# Substitutions in a minibinder against 2-oxoacid:ferredoxin oxidoreductase subunit gamma

Target sequence: MHTEIILAGFGGQGVLLIGKLLAYAAMRAGRHVTWMPAYGPEMRGGTCNCTVVLSDRPIGSPISQSPHGAIVLNLPSLDKFEACVRPGGVLVVNTSLIPRLPARGDVTVVAVPANEIAVECGSAKAANMVALGAYLGASGIASLDDVKPIISESFAAKPKLVAVNHEALSRGFALGQETAAALARQ

Starting binder sequence: PTKEEALAEFLEEFNKLVTFTAKSKKHLEEVYEMMEGVDKYFQALKEAESVEELERLGKELLQKYFGIQ

Backbone model:
């Protein structure tokens, strides 16, 4: 298995955290992982992003020009990364902050109202977990069982946040699975 | 240079420094904690009121986390 994922949003949306969770999950599964953050220079609507490469083989480069998927949490991130996702890839779009859908008929687009779902789970700050869940559900690269224990470890001092983030991840996962299944029947 | 140009130039150079292969959970956690500190500098760089302040903050960031003068 080899997969390349770009995660992008505003600073403070927890982009680096969900990238770290993927990296931890890959390491626990015995995979090689690279994690490469980057910051955009835009004075307004700037992007914070990271590239995560997961592989069963040693990784030669942390750079991905044609990722297998992307998670975009805001409009500037969609504008920047929509075109680079390879055909057949997965693109998670946070429709809470992104007022348009991608014009890509060749990728699995998971339209997810991540901020609203996060509030329903108990915290608006869990929108990143909803989006991560949607990516996992649509891509199949990891299960809820691969990631939930890592969330439990990361929030061990705040058990209520563990429950909120577990539910947020599960809600996103179900939506991603349903979206991919629906597109496969078409 | 304008403040926007100075920021873009700094970030282009900075982004070349932040690449790693995670070798252990401990190593990944250490790099993650460093990047959380860097995020605070990124916000301050965007809010800088002059090119001089931006350059000072950039040098401070490089020295603190990367040992660069």
């Amino acid at each position: 298995m080899h997969t390349e994922i770009i995660l992008a949003g505003f600073g403070g949306q927890g982009v680096l955290l969900i990238g770290k969770l993927l990296a931890y999950a890959a390491m626990r599964a015995g995979r090689h992982v690279t994690w490469m953050p980057a910051y955009g220079p835009e004075m307004r609507g700037g992007t914070c992003n990271c590239t995560v490469v997961l592989s069963d083989r040693p990784i030669g480069s942390p750079i991905s020009q044609s990722p297998h998927g992307a998670i975009v949490l805001n409009l500037p991130s969609l504008d920047k990364f929509e075109a680079c996702v390879r055909p057949g890839g997965v693109l998670v779009v946070n429709t809470s902050l992104i007022p348009r859908l991608p014009a890509r008929g060749d990728v699995t687009v998971v339209a997810v109202p991540a901020n609203e779902i996060a509030v329903e789970c108990g915290s608006a700050k869990a929108a990143n977990m909803v989006a991560l869940g949607a990516y996992l559900g649509a891509s199949g690269i990891a299960s809820l069982d691969d990631v939930k224990p890592i969330i439990s470890e990361s929030f061990a001092a705040k058990p209520k946040l563990v429950a909120v983030n577990h539910e947020a991840l599960s809600r996103g996962f179900a939506l991603g699975q349903e979206t991919a299944a629906a597109l496969a029947r078409q | 240079p304008t403040k926007e140009e100075a920021l873009a130039e700094f970030l282009e150079e900075f982004n070349k420094l932040v690449t790693f292969t995670a070798k252990s959970k401990k190593h990944l956690e250490e790099v993650y904690e460093m990047m959380e500190g860097v995020d605070k500098y990124f916000q301050a760089l965007k809010e800088a009121e002059s090119v001089e302040e931006l350059e000072r903050l950039g040098k401070e960031l490089l020295q603190k986390y990367f040992g660069i003068q």

The site on 2-oxoacid:ferredoxin oxidoreductase subunit gamma comprised a helical face from Leu16 to Arg28, a strand region from Val33 to Gly40, and neighboring loops. The 69-residue binder met it with two helices and their connecting loop, gathering side chains around target Trp35, Pro37 and Tyr39. All structures and effects on binding described here are a model's predictions, presumably reasonable but not measured. Each mutant was compared with the parent sequence, meaning the best design at that point.

## The connecting loop and flanking helices

Together, T19K and F42V were predicted to be advantageous. In the binder's loop, Thr19 had rested on target Pro62, whereas Lys19 lay against Met36. In helix 2, the smaller Val42 kept the contact that phenylalanine had made with target Tyr39. Binder Phe20 also reached target Pro37, and binder Lys46 exchanged contact with target Met43 for a hydrogen bond to the Gly40 backbone, while binder Ala22 lost its backbone bond to target Val33. Neither substitution could be credited alone, and both were carried forward.

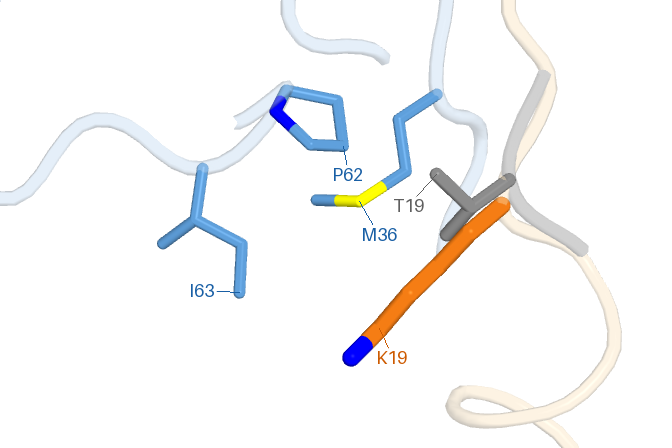
T19K is shown with target Met36, Pro62 and Ile63, with the old side chain in gray, the new one in orange and target residues in blue. Here and below, any dashes link polar atoms that lie close in one sampled model; a bond that most other predictions lack is treated as absent in the text.

K3W, near the start of helix 1, was predicted to be tolerated without benefit and was not kept. Lysine had only grazed target Met43, and tryptophan merely brushed Arg44, suggesting a position too peripheral to bury a large ring. Binder Phe20 lost its backbone hydrogen bond to target Trp35.

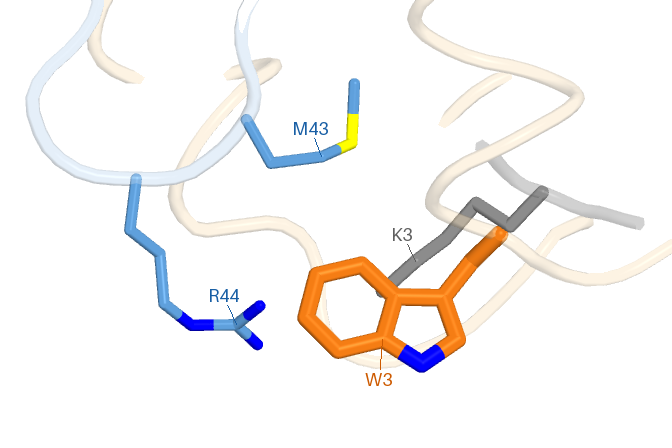
K3W is shown with target Met43 and Arg44.

The loop substitution T21K was neutral in the prediction, leaving the parent sequence unchanged. Threonine had scarcely reached target Val33 and Thr34, while lysine lay against Thr34 and hydrogen-bonded to the Ile59 backbone. These added contacts did not explain the lack of gain.

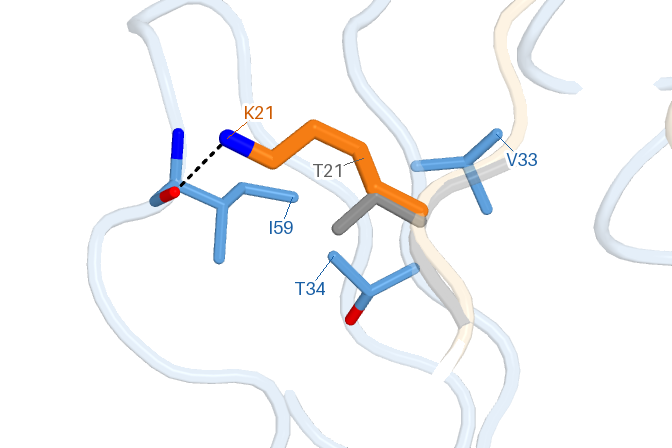
T21K is shown with target Val33, Thr34 and Ile59.

V42M made little predicted difference and was set aside. Methionine contacted target Tyr39, as valine and phenylalanine had, so this helix 2 position appeared able to meet the ring with hydrophobic side chains of several shapes.

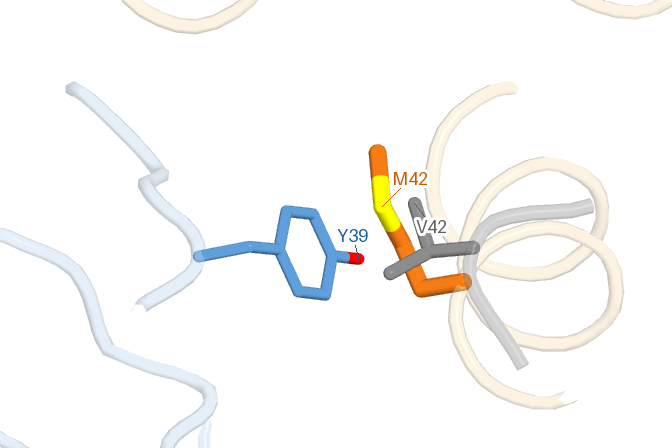
V42M is shown with target Tyr39.

K19I was predicted to be tolerated, but offered no advantage and was not adopted. Isoleucine kept the contact with target Met36 and added Pro62, and the backbone bond between binder Ala22 and target Val33 returned. Lysine's hydrocarbon stem may therefore have mattered more than its charge.

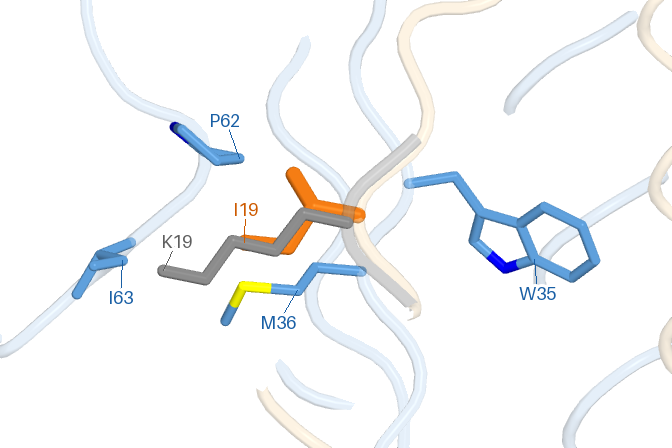
K19I is shown with target Trp35, Met36, Pro62 and Ile63.

## Helix contacts with the target's strand and helical face

N15L was predicted to be severely damaging and was rejected. In helix 1, Asn15 had contacted target Ala38 and hydrogen-bonded to the Tyr39 backbone. The mutant could not be placed reliably on the target, so its contacts were unknown. Leucine is similar in size but has no side-chain amide, which suggested that the hydrogen bond was an important anchor.

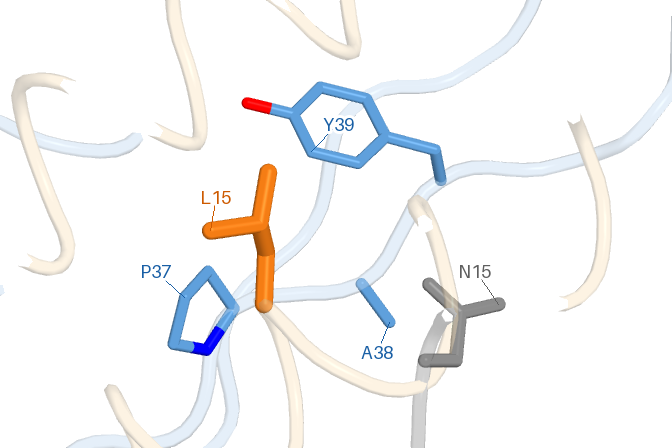
N15L, laid onto the parent's pose, is shown with target Pro37, Ala38 and Tyr39.

Combining N15W with Y32V was also highly damaging in the model, and neither was kept. Tryptophan replaced the amide at position 15, while valine removed the helix 2 ring that had spanned target Leu16, Leu17, Lys20 and Trp35. No trustworthy binding arrangement emerged. Because replacing Asn15 alone had already been so costly, the share due to Y32V remained unclear.

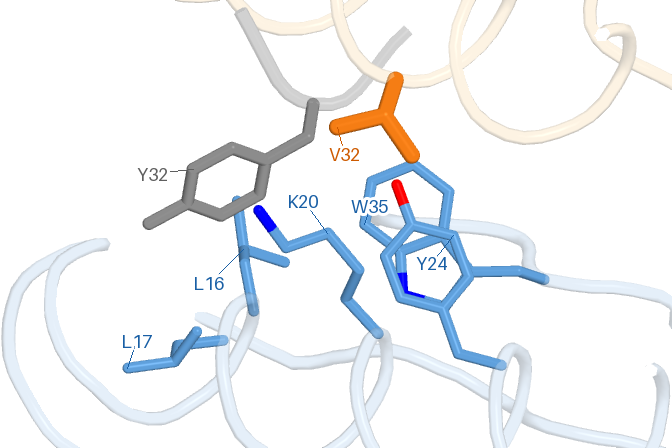
Y32V is shown with target Leu16, Leu17, Lys20, Tyr24 and Trp35.

The charge reversal K25E was predicted to be advantageous and entered the parent sequence. Early in helix 2, Lys25 had contacted and hydrogen-bonded to target Tyr24 and formed a salt bridge with Glu153. Glu25 stayed against Tyr24, bonding to it through the binder backbone, and now packed and paired its charge with target Arg28. That arginine was plausibly the better partner. Farther along the helix, binder Lys46 regained contact with target Met43.

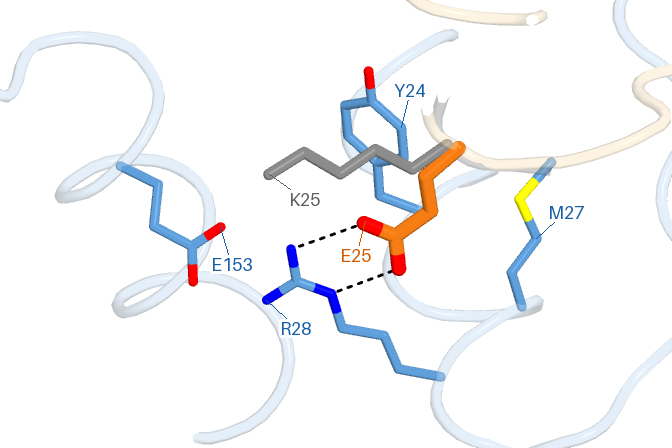
K25E is shown with target Tyr24, Met27, Arg28 and Glu153.

One helical turn away, L28H had a damaging predicted effect and was dropped. Leucine had sat among target Lys20, Tyr24, Met27 and Trp35; histidine exchanged Met27 for Ala23 and kept the rest. The binder's loop gained contacts with target Pro62 and Val33, while binder Glu4 lost target Met43. A polar ring probably suited the largely hydrophobic pocket less well than leucine.

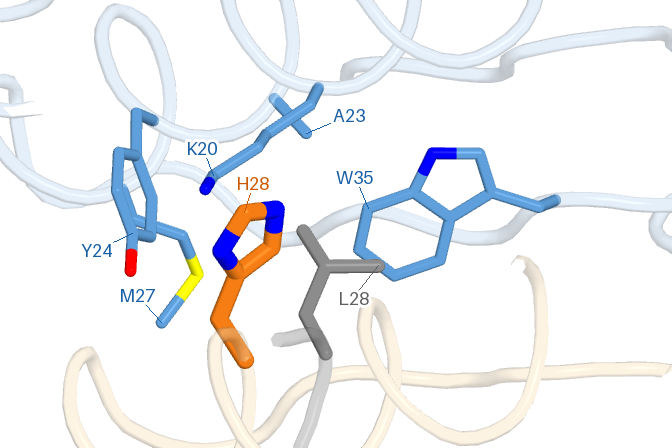
L28H is shown with target Lys20, Ala23, Tyr24, Met27 and Trp35.

## The loop and its junctions with the helices

V18G was predicted to be damaging, so valine stayed. Val18 had covered target Pro37, whereas glycine only skimmed Met36 and Pro37. Binder Phe20 also lost its packing against target Trp35, and binder Lys46 against target Met43. Reduced hydrophobic contact and a more flexible loop could both have contributed.

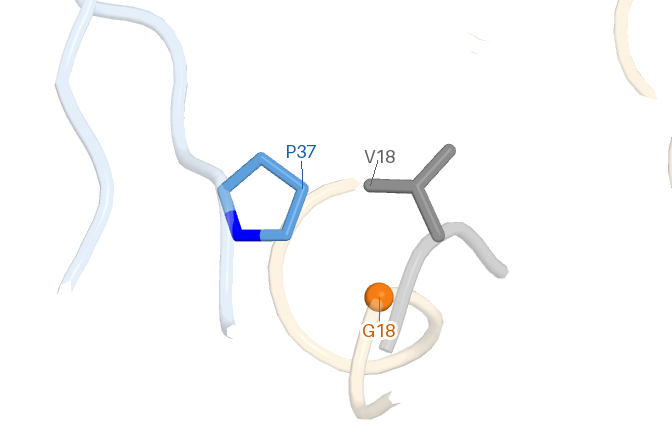
V18G is shown with target Pro37.

For the pair F14W and F20M, the prediction was strongly damaging, and the parent sequence stood. Phe14 in helix 1 had leaned on target Tyr39, and Phe20 in the loop on target Trp35 and Pro37. The mutant's position on the target was too uncertain to assign contacts. Crowding by tryptophan or loss of the flat ring at position 20 might have been responsible, but the effects were not separated.

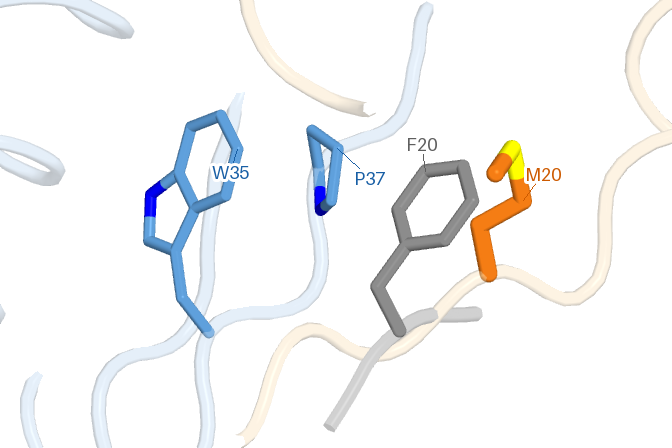
F20M is shown with target Trp35 and Pro37.

Restoring a positive charge with E25R was predicted to be damaging, and Glu25 was retained. Arginine still touched target Tyr24 but lost the hydrogen bond to it, and its salt bridge went to target Glu153 in place of Arg28. Binder Lys46 also left target Met43. Both basic residues had thus paired with Glu153 and fared worse than glutamate, supporting a preference for negative charge beside Arg28.

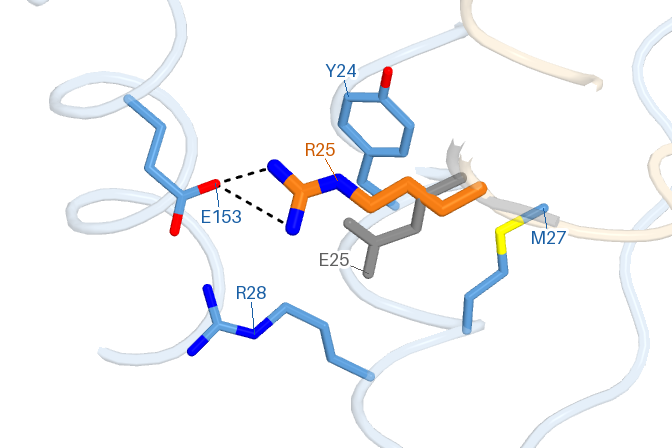
E25R is shown with target Tyr24, Met27, Arg28 and Glu153.

A22I was advantageous in the prediction and was carried forward. The loop alanine had made only marginal contact with target Met27 and Val33. Isoleucine nestled against both and against Trp35, and the backbone hydrogen bond with Val33 returned. Binder Lys19 gained target Pro62, although binder Leu28 and Lys46 lost target Met27 and Met43, respectively. The larger branched side chain seemed to fill hydrophobic space that alanine had left open.

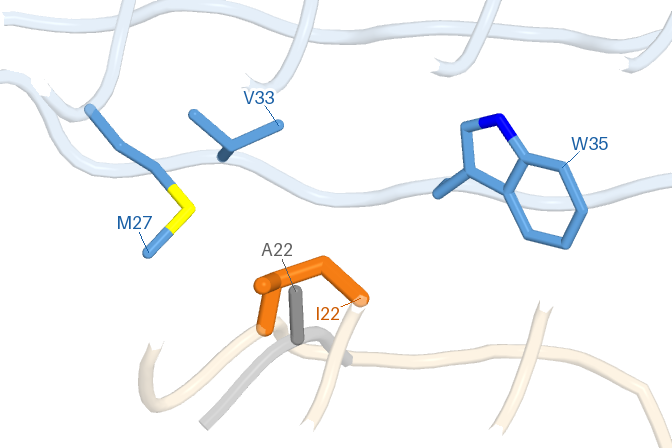
A22I is shown with target Met27, Val33 and Trp35.

K19V was predicted to be damaging and was discarded. In this parent sequence, Lys19 reached target Met36, Pro62 and Ile63. Valine fell short of Ile63, and binder Phe20 and Met35 both lost their packing on target Trp35. Since isoleucine had been tolerated, albeit in an earlier parent, shorter reach was a likelier cause than lost charge.

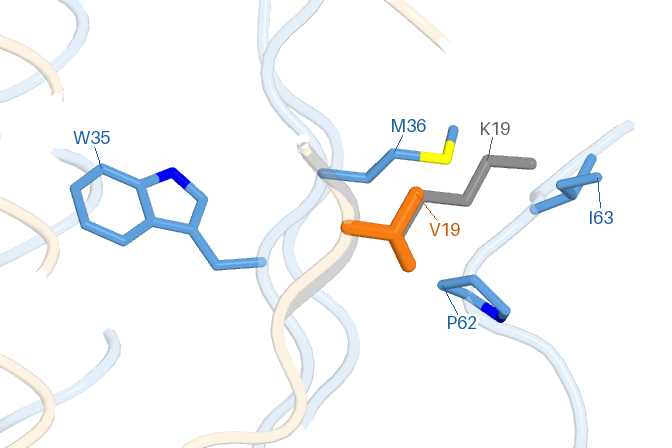
K19V is shown with target Trp35, Met36, Pro62 and Ile63.

## Helix 2 beside target Tyr39 and the adjoining loop

Predicted to be advantageous, K46H became part of the parent sequence. Lysine had hydrogen-bonded to the backbone of target Gly40. Histidine gave up that bond and settled against target Pro41, Gly45 and Gly46, while binder Leu11 gained contact with target Gly40. A compact, flat ring may have fitted the exposed backbone of this glycine-rich loop better than a flexible chain.

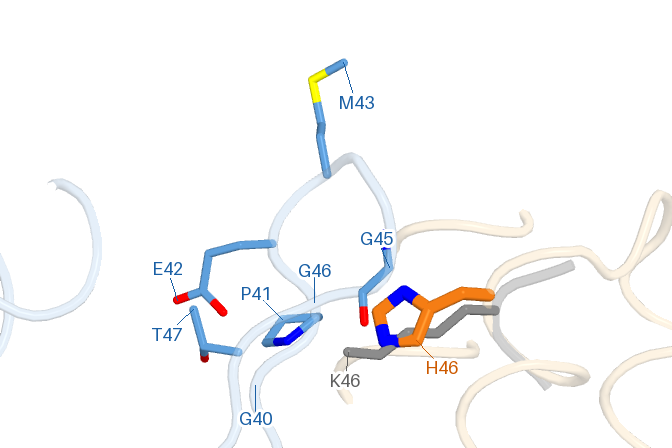
K46H is shown with target Gly40, Pro41, Glu42, Met43, Gly45, Gly46 and Thr47.

D39E was predicted to be tolerated, with no clear change, and was not kept. Aspartate had touched and hydrogen-bonded to target Tyr39. The longer glutamate bonded instead to the backbone of target Gly12, and binder Val38 lost contact with the tyrosine. The new bond may have roughly offset those losses.

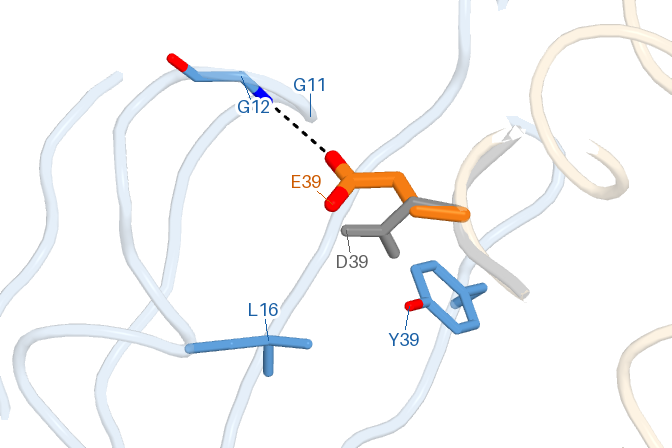
D39E is shown with target Gly11, Gly12, Leu16 and Tyr39.

## The interface as a whole

The best design carried T19K, A22I, K25E, F42V and K46H. It was predicted to be far better than the starting binder, with a confidently modelled interface.

Final binder sequence: PTKEEALAEFLEEFNKLVKFTIKSEKHLEEVYEMMEGVDKYVQALHEAESVEELERLGKELLQKYFGIQ

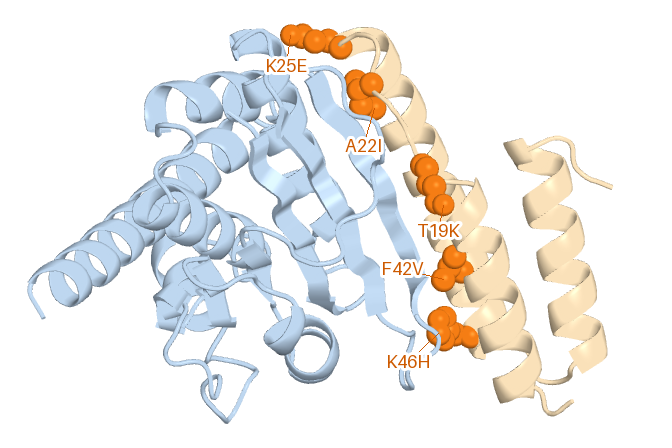
The final complex is shown with the target in pale blue, the binder in pale orange and the side chains that differ from the start as orange spheres.

Along the target's strand, the predictions favored a binder with the hydrogen-bonding amide of Asn15, hydrophobic bulk at Val18 and Ile22, and the reach of lysine or isoleucine at position 19. Against the target's helix, they favored an aliphatic Leu28 and an acidic residue at position 25 to pair with target Arg28. Histidine at binder position 46 suited the glycine-rich loop. The binder's aromatic Phe14, Phe20 and Tyr32 appeared worth preserving, although each was changed only in a double mutant, while positions 3, 21, 39 and 42 accepted the replacements tried. The predictions argued against a hydrophobic replacement at position 15, glycine at 18, valine at 19, positive charge at 25 and histidine at 28.